Antibody variants against a rhodanese domain-containing protein

The target was a rhodanese domain-containing protein with this sequence: MLKTLLSGLGLNRSANAMSDQIKTVDAATVMGWLKDGSAVIVDVREPHEHRAGHIPGATLVPLSRFDPACVPDATGKHLVFHCQSGRRCGPASAKMVAGGYTGDIHRLSGGMAAWMAASGPVER

The starting antibody Fv had these sequences: VH: QITLKESGPTLVKPTQTLTLTCTFSGFSLKNGFLKLSWIRQPPGKALEWLALIVGDLIKDNNPSLKSRLTVTKDTSKNQVVLTMTNMDPVDTATYYCARLALPPSLAYWGQGTLVTVSS VL: DIQMTQSPSSLSTSVGDRVTITCRASQGIRNWLAWYQQKPGKAPKLLIYEISRLNSGVASRFSGSGSGTDFTFTISSLQPEDVATYFCQQRENGRYTFGQGTKLEIK

The predicted pose of the binder on its target:
């Protein structure tokens, strides 16, 4: 029953292959990576959302004009994408994989809202 | 640390094809998501962007030069290669390869190689 | 493409002086503007990225500011080693364009 709905989207192979690289991570884990300097954080929200508050050191690469060339080098580190609620990270992560990215991409579960609820530091 | 070095001919005749190689040290093209640009600078003039390669699948060329430029990656030699056809004296410039490490800024540059195009 | 117009084209001033260089973009730039220093016979060196962020190892006397189409690069107190050409660069729409440069000299 659920397989019929997925085949109707025309992305069966791409979605399955990309899910192996695209992982979900909670705020506590990302906070640990920030503390030891092993996180590369990308904010895929819009500029006004970034200015209102973002994870410290986050690079703004909006989904609306997402460009893999603008994503910082994450070799040897954890690449983390965040958005407001967690929804926009999926399409952005998919664009990275479609562009030939072979590493893991970590989506922050619950986005900026979950980060703030977990008392994560915020930079303006 | 990561370094880049351009190599190739310093003198090219008009109509010939230029091939330049950018060689990496301290970074493996097998292990990374490469973001590299080719840029040139005619003597005494502004920098001009030539091409961008991102990973294996994204290649953007300056549209004013698009039919003349090819960028390829050779992971076995840890190199990126620029090919530019039908060289002309106006193409005389210092050619650079540069890596996009800070978004989307060109944070790491090779030393450059001067290519003179004359008969 | 977005054209970058720099001013002044050259500047001669004294050690300790404040230096201001401007770039005007032909279209609005949201965040992808950078400033480079280039000494004769050398590759450019990235000083400032994302309008105002200082690159690692760059002296704090260098700063950048601006929004929209108008951007400013400042050296708060000119030092002898700052003799160079300075230029801006944008990549707002996925293509790089560079300012023509400002040649900075000491009197």
């Amino acid at each position: 029953m659920l397989k019929t709905l997925l085949s109707g989207l025309g992305l069966n192979r791409s979605a399955n292959a990309m899910s192996d690289q695209i992982k979900t991570v909670d705020a506590a884990t990302v906070m640990g990576w920030l503390k030891d300097g092993s996180a590369v954080i990308v904010d895929v929200r819009e500029p006004h959302e970034h200015r209102a508050g973002h994870i410290p050191g986050a690079t703004l690469v909006p989904l609306s004009r997402f460009d893999p060339a603008c994503v910082p080098d994450a070799t040897g580190k954890h690449l983390v994408f965040h958005c407001q609620s967690g929804r926009r990270c999926g399409p952005a992560s998919a664009k990275m994989v479609a562009g030939g990215y072979t590493g893991d991409i970590h989506r922050l579960s619950g986005g900026m809202a979950a980060w703030m609820a977990a008392s994560g530091p915020v930079e303006r | 640390q990561i370094t880049l070095k351009e190599s190739g001919p310093t003198l090219v005749k008009p109509t010939q094809t230029l091939t330049l190689t950018c060689t990496f040290s301290g970074f493996s093209l097998k292990n990374g998501f490469l973001k590299l640009s080719w840029i040139r600078q005619p003597p005494g003039k502004a920098l001009e962007w030539l091409a961008l390669i991102v990973g294996d699948l994204i290649k953007d060329n300056n549209p004013s030069l698009k039919s003349r430029l090819t960028v390829t990656k050779d992971t076995s030699k840890n190199q990126v290669v620029l090919t530019m056809t039908n060289m002309d004296p106006v193409d005389t410039a210092t050619y650079y390869c540069a890596r996009l490490a800070l978004p989307p800024s060109l944070a790491y540059w090779g030393q450059g190689t001067l290519v003179t195009v004359s008969s | 493409d977005i054209q970058m117009t720099q001013s002044p084209s050259s500047l001669s001033t004294s050690v300790g002086d404040r230096v201001t260089i401007t770039c005007r973009a032909s279209q609005g730039i949201r965040n992808w503007l950078a400033w480079y220093q280039q000494k004769p016979g050398k590759a450019p060196k990235l000083l400032i990225y994302e309008i105002s962020r200082l690159n690692s190892g760059v002296a704090s006397r260098f700063s950048g500011s601006g929004s929209g189409t108008d951007f400013t690069f400042t050296i708060s107190s000119l030092q002898p080693e700052d003799v160079a050409t300075y230029f801006c660069q944008q990549r707002e729409n996925g293509r790089y364009t560079f300012g023509q440069g400002t040649k900075l000299e000491i009197k």

All structures and binding outcomes described here were computed rather than measured.

The first variant, HC Phe33Leu/LC Arg53Gly, was predicted to bind about as well as the start, which remained the working design. (HC and LC mark the antibody's heavy and light chains, each numbered sequentially.) In CDR-H1, leucine kept the phenylalanine's contacts with target Met96, Gly100 and Tyr101 but missed Pro68, while the nearby backbone gained hydrogen bonds to target Tyr101 and Thr102. In CDR-L2, glycine gave up only glancing contacts.

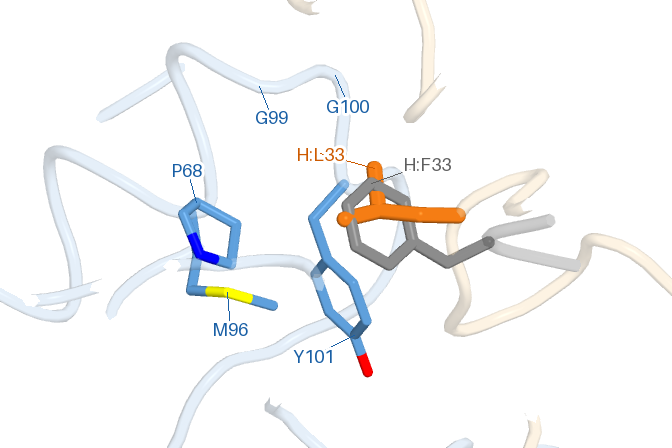
HC Phe33Leu is shown near target Pro68, Met96 and Tyr101, with the old side chain gray, the new one orange and target residues blue. Each close-up shows one of several predicted models, with close polar atoms joined by dashes; the description keeps to bonds found in a majority of the models.

HC Phe33Thr/Lys35Met, both in CDR-H1, left the antibody a far weaker predicted binder. No reliable pose emerged. The lysine had rested against target Ala69 and donated a hydrogen bond to the Val71 backbone, which a methionine side chain cannot do, and threonine offered less nonpolar surface than phenylalanine. Either loss may have mattered.

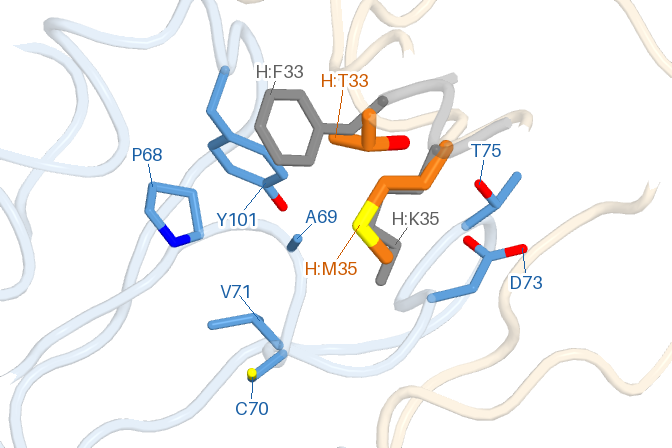
HC Phe33Thr/Lys35Met is laid onto the earlier pose beside target Ala69, Val71 and Tyr101.

In a word, the prediction for LC Glu92Trp, in CDR-L3, was worse. The glutamate had no stable target contact, yet the tryptophan variant could not be placed with confidence. The contacts did not explain this result.

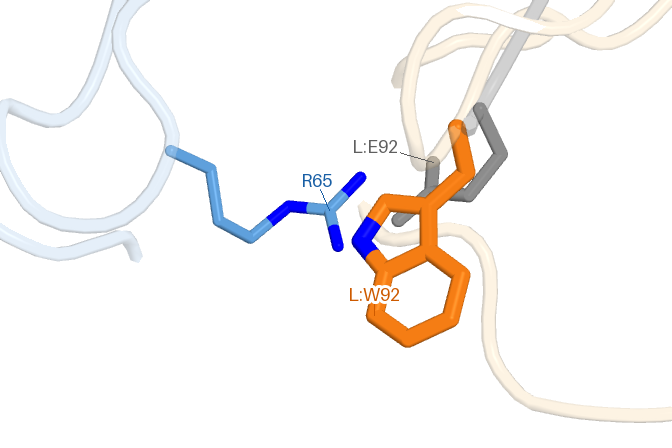
LC Glu92Trp is shown with target Arg65.

HC Phe33Trp/LC Arg53Leu brought essentially no change in predicted binding. Tryptophan kept all the phenylalanine's partners and added target Gly99, so there seemed to be room for a larger ring. Leucine, like glycine before it, made no lasting contact from CDR-L2.

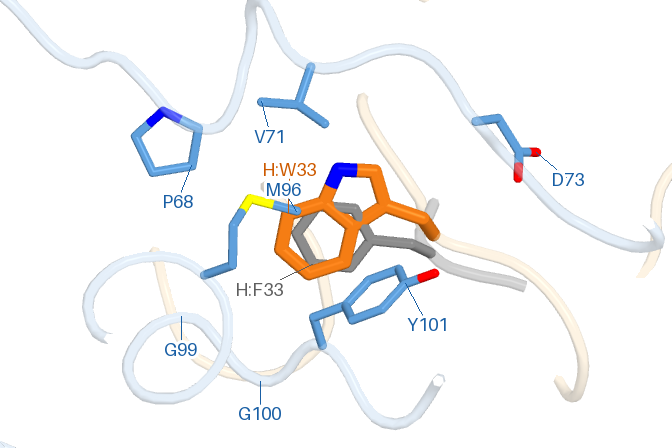
HC Phe33Trp is shown with target Pro68, Met96, Gly99 and Tyr101.

For HC Lys35Tyr/LC Trp32Val, the predicted affinity declined sharply. The pose became uncertain. Tyrosine put a bulky ring where a slender amine had reached the target backbone, and valine removed the CDR-L1 ring that had lain against target Leu60 and Cys70. The two effects could not be separated.

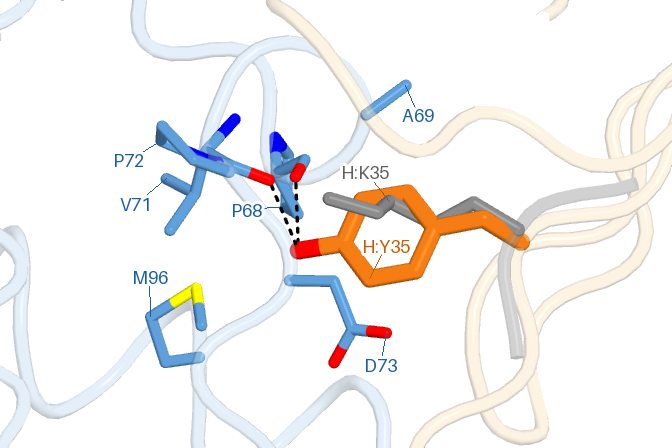
HC Lys35Tyr is shown with target Ala69, Val71 and Asp73.

The HC Lys35His/LC Trp32Tyr variant, set against the working design, was a far weaker binder in the model. It had no dependable pose, although LC position 32 stayed aromatic. Histidine is shorter than lysine and mostly uncharged, so it may have failed to reach the backbone of target Val71. Suspicion thus fell on the loss of HC Lys35, though that residue was never changed alone.

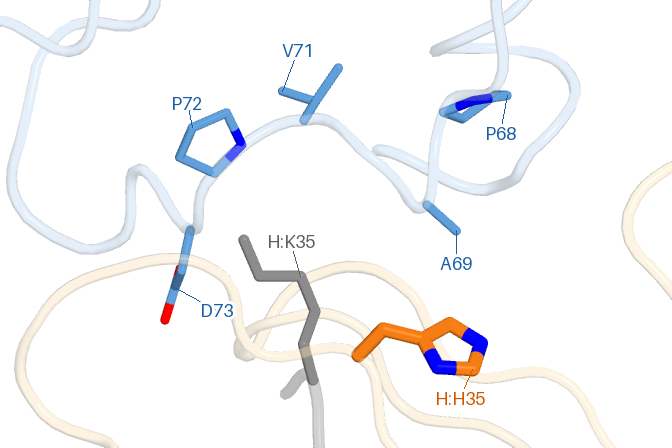
HC Lys35His is shown with target Ala69, Val71 and Pro72.

LC Asn31Leu, in CDR-L1, left the antibody an equally good predicted binder. A hydrogen bond to target Arg65 became a packing contact, and the pose shifted. HC Phe33 left target Pro68, Met96 and Gly100 and met Asp73, while HC Lys35 gained a hydrogen bond to the target Ala69 backbone. Gains and losses apparently balanced, and the start remained the working design.

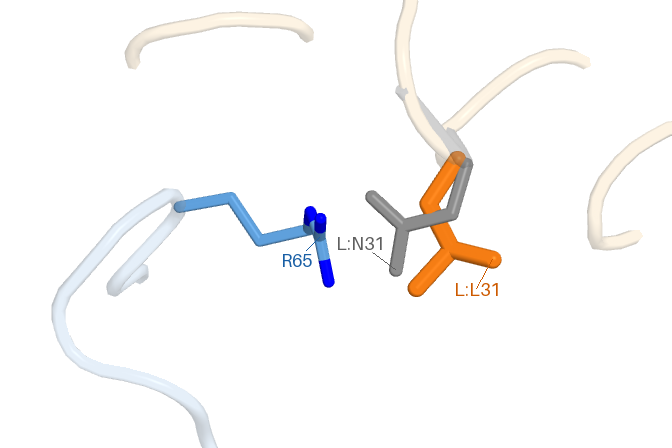
LC Asn31Leu is shown beside target Arg65, with the old binder laid onto the new pose.

The computed verdict on HC Pro103Gly, in CDR-H3, was far better. Proline had pressed against target Cys70 and Pro72, whereas glycine only brushed the stretch from Ala69 to Pro72. HC Phe33 lost target Pro68, but LC Asn31 and LC Arg53 gained hydrogen bonds to the backbones of target Leu60 and Gly57, respectively. Removing the rigid ring probably let the light chain settle closer. This variant became the working design.

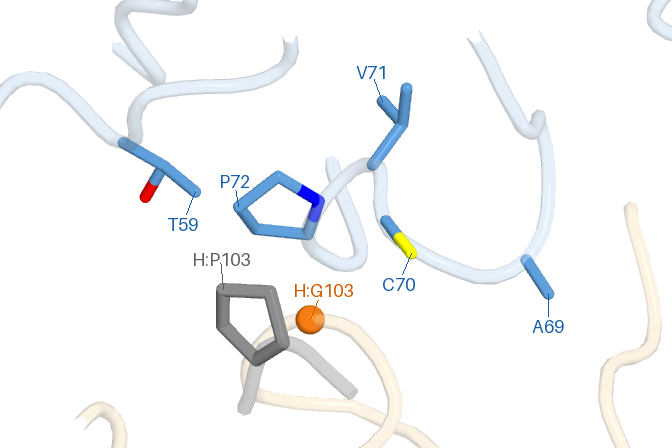
HC Pro103Gly is shown with target Ala69, Cys70, Val71 and Pro72.

HC Phe33Tyr/Pro104Lys brought a large decrease in predicted binding. No trustworthy pose was obtained. The CDR-H3 proline had sat against target Cys70, a spot perhaps ill suited to a long, charged side chain, and tyrosine added a hydroxyl to the ring beside target Met96. Neither edit could be blamed alone.

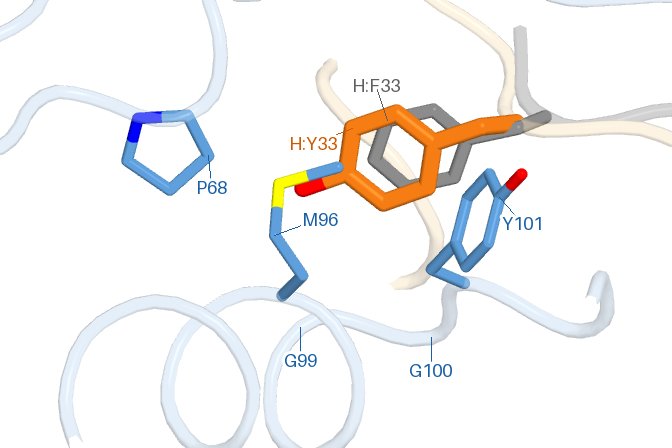
HC Phe33Tyr is shown with target Met96, Gly100 and Tyr101.

For HC Pro104Phe alone, the modelled affinity fell steeply. Proline's contact with target Cys70 gave way to an uncertain pose. Nonpolar character was evidently not enough here, and the proline's compact size or its restraint of the loop probably mattered.

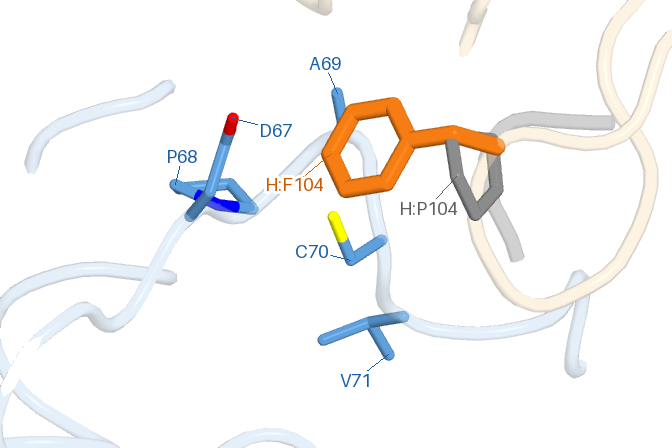
HC Pro104Phe is laid onto the earlier pose near target Asp67, Ala69 and Cys70.

The HC Leu52Trp/LC Arg30Asp variant, compared with the working design, was a weaker predicted binder. In CDR-H2, tryptophan lost the leucine's faint contact with target Ala69. In CDR-L1, arginine had packed against target Arg65 despite their like charges, but aspartate formed no salt bridge in its place. Hydrogen bonds to the target backbone at Gly57, Leu60 and Asp73 also disappeared, suggesting a wider loosening.

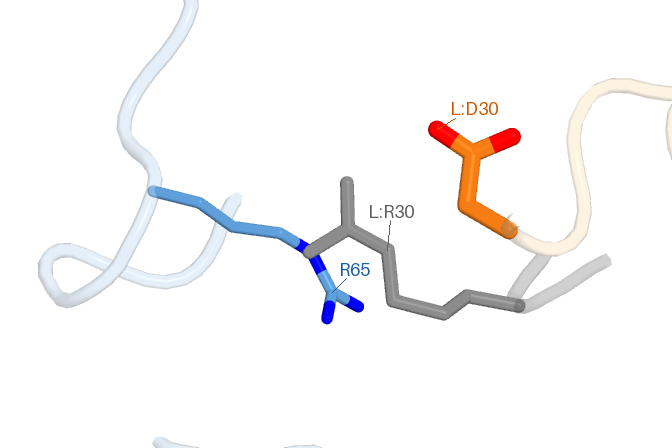
LC Arg30Asp is shown with target Arg65.

HC Leu52Tyr/LC Asn31Leu left the antibody a weaker binder in the prediction. Tyrosine grazed target Asp67 instead of Ala69. The new leucine could not keep the asparagine's hydrogen bond to the target Leu60 backbone, and bonds to target Gly57, Ala58 and Asp73 were lost too. LC Asn31Leu had been tolerated before that Leu60 bond existed, so its cost may have depended on context, although a ring at HC position 52 was also a plausible cause.

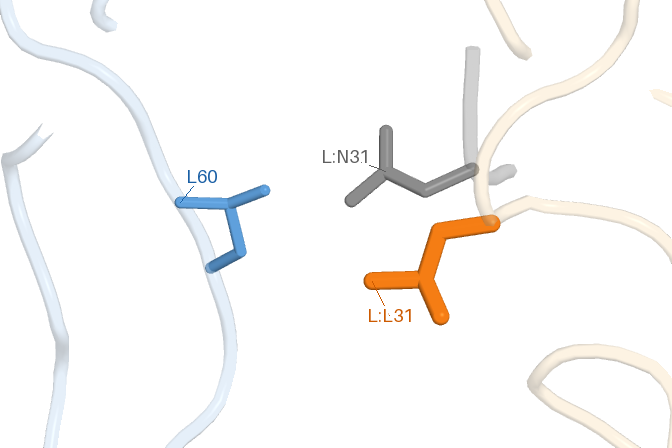
LC Asn31Leu is shown with target Leu60.

Summed up in a word, predicted binding for HC Leu57Asn/Asp60Arg, both in CDR-H2, was better. Leucine had only skimmed target Ala98 and Gly99, whereas asparagine hydrogen-bonded to the Ala98 backbone. Aspartate had lacked a stable partner, whereas the longer, positive arginine formed a salt bridge with target Asp67. Either could have supplied the gain, and both were carried forward.

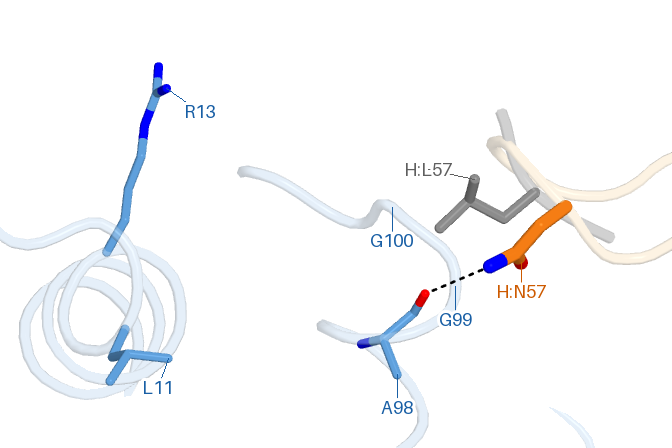
HC Leu57Asn is shown with target Ala98, Gly99 and Gly100.

LC Trp32Phe/Arg91Phe brought an increase in predicted binding. The smaller ring at LC position 32 kept the contacts tryptophan had by then made with target Thr59 and Cys70. In CDR-L3, LC Phe91 traded a salt bridge with target Asp67 for packing against Ala69 and Cys70, perhaps an affordable exchange because HC Arg60 already paired with that aspartate. LC Glu50 also gained a hydrogen bond to target Thr59. Both edits entered the working design, their separate contributions unknown.

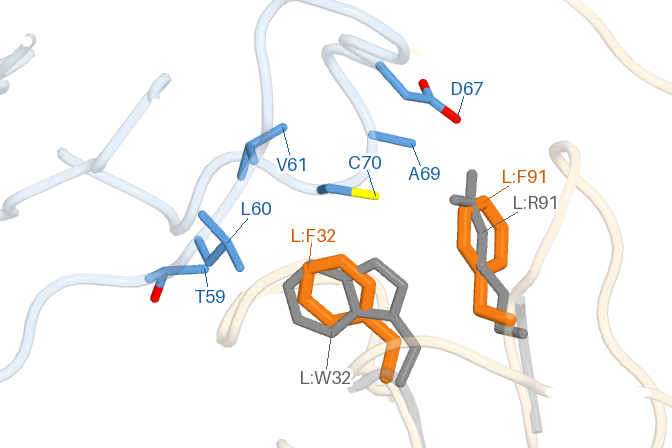
LC Trp32Phe/Arg91Phe is shown with target Thr59, Asp67, Ala69 and Cys70.

For HC Asn31Thr/Phe33Ile, in CDR-H1, the expected affinity held steady. Threonine, like asparagine, met the target only lightly around Thr102. Isoleucine kept target Gly100 and Tyr101 but lost Met96, possibly offset by new hydrogen bonds from the loop's backbone to target Thr102. The edits were not kept.

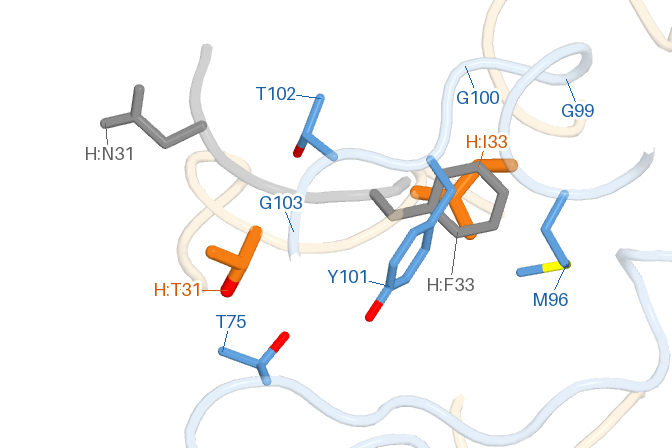
HC Asn31Thr/Phe33Ile is shown with target Met96, Gly100, Tyr101 and Thr102.

The HC Ala101Val variant, set against the working design, was an equivalent predicted binder and was not adopted. This CDR-H3 residue bonded to target Asp73 backbone to backbone with either side chain. Valine added packing against the aspartate, but nonpolar bulk probably had little to gain from a charged partner.

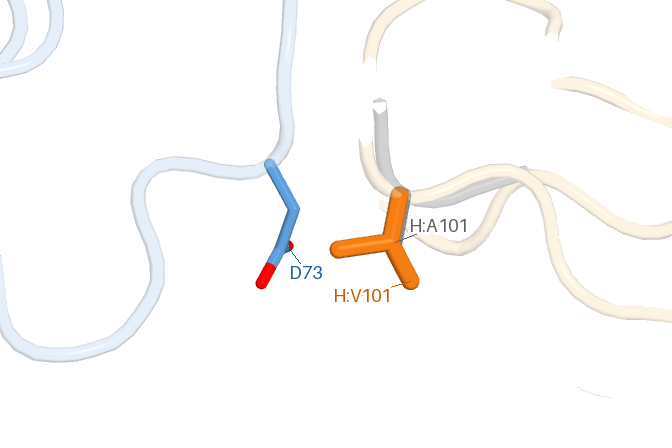
HC Ala101Val is shown with target Asp73.

HC Gly103Asn left the antibody a weaker predicted binder, so glycine stayed. Asparagine restored the packing against target Cys70 and Pro72 once made by proline, while HC Lys35 and LC Asn31 lost their hydrogen bonds to the backbones of target Ala69 and Leu60. A side chain here seemed to gain local contact at the expense of the surrounding fit.

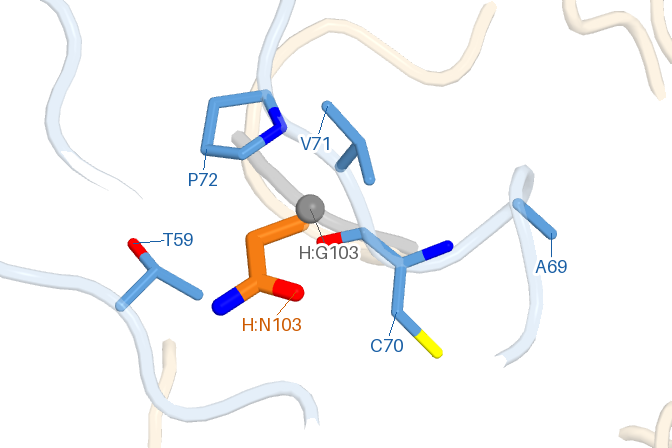
HC Gly103Asn is shown with target Ala69, Cys70 and Pro72.

The best design overall carried HC Leu57Asn/Asp60Arg/Pro103Gly and LC Trp32Phe/Arg91Phe. It was predicted to bind far better than the start, with a confidently modelled interface, and had these sequences: VH: QITLKESGPTLVKPTQTLTLTCTFSGFSLKNGFLKLSWIRQPPGKALEWLALIVGDNIKRNNPSLKSRLTVTKDTSKNQVVLTMTNMDPVDTATYYCARLALGPSLAYWGQGTLVTVSS VL: DIQMTQSPSSLSTSVGDRVTITCRASQGIRNFLAWYQQKPGKAPKLLIYEISRLNSGVASRFSGSGSGTDFTFTISSLQPEDVATYFCQQFENGRYTFGQGTKLEIK

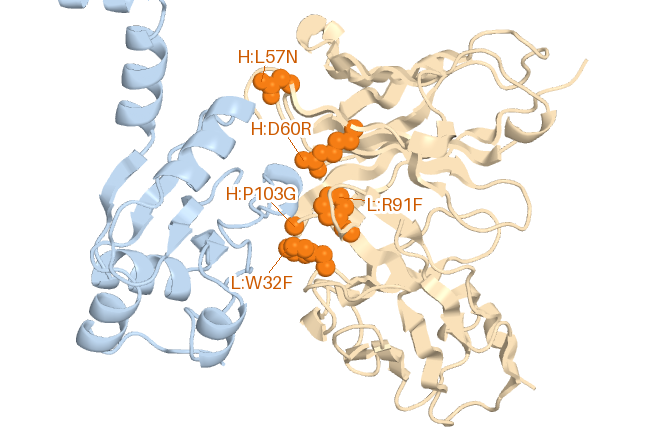
The final complex is shown with the target pale blue, the antibody pale orange and side chains that differ from the start as orange spheres.

The predictions favored a binder that surrounded the target segment from Asp67 to Asp73. Nonpolar side chains covered its Pro68, Ala69 and Cys70: compact HC Pro104, aliphatic HC Val54 and HC Ile58, and aromatic LC Phe32 and LC Phe91. Positive HC Arg60 and HC Arg99 paired with the aspartates at either end. Hydrogen-bond donors at HC Lys35, HC Asn57, LC Asn31 and LC Arg53 reached the target backbone, and HC position 33 accepted several sizable hydrophobic side chains against target Gly100 and Tyr101. The clearest single preference was for glycine at HC position 103.

The predictions disfavored proline or asparagine at that position, phenylalanine at HC position 104 and tryptophan at LC position 92, whose glutamate ultimately paired with target Arg65. On the less certain evidence of paired edits, they also argued against replacing HC Lys35, putting lysine at HC position 104 or placing a large ring at HC position 52.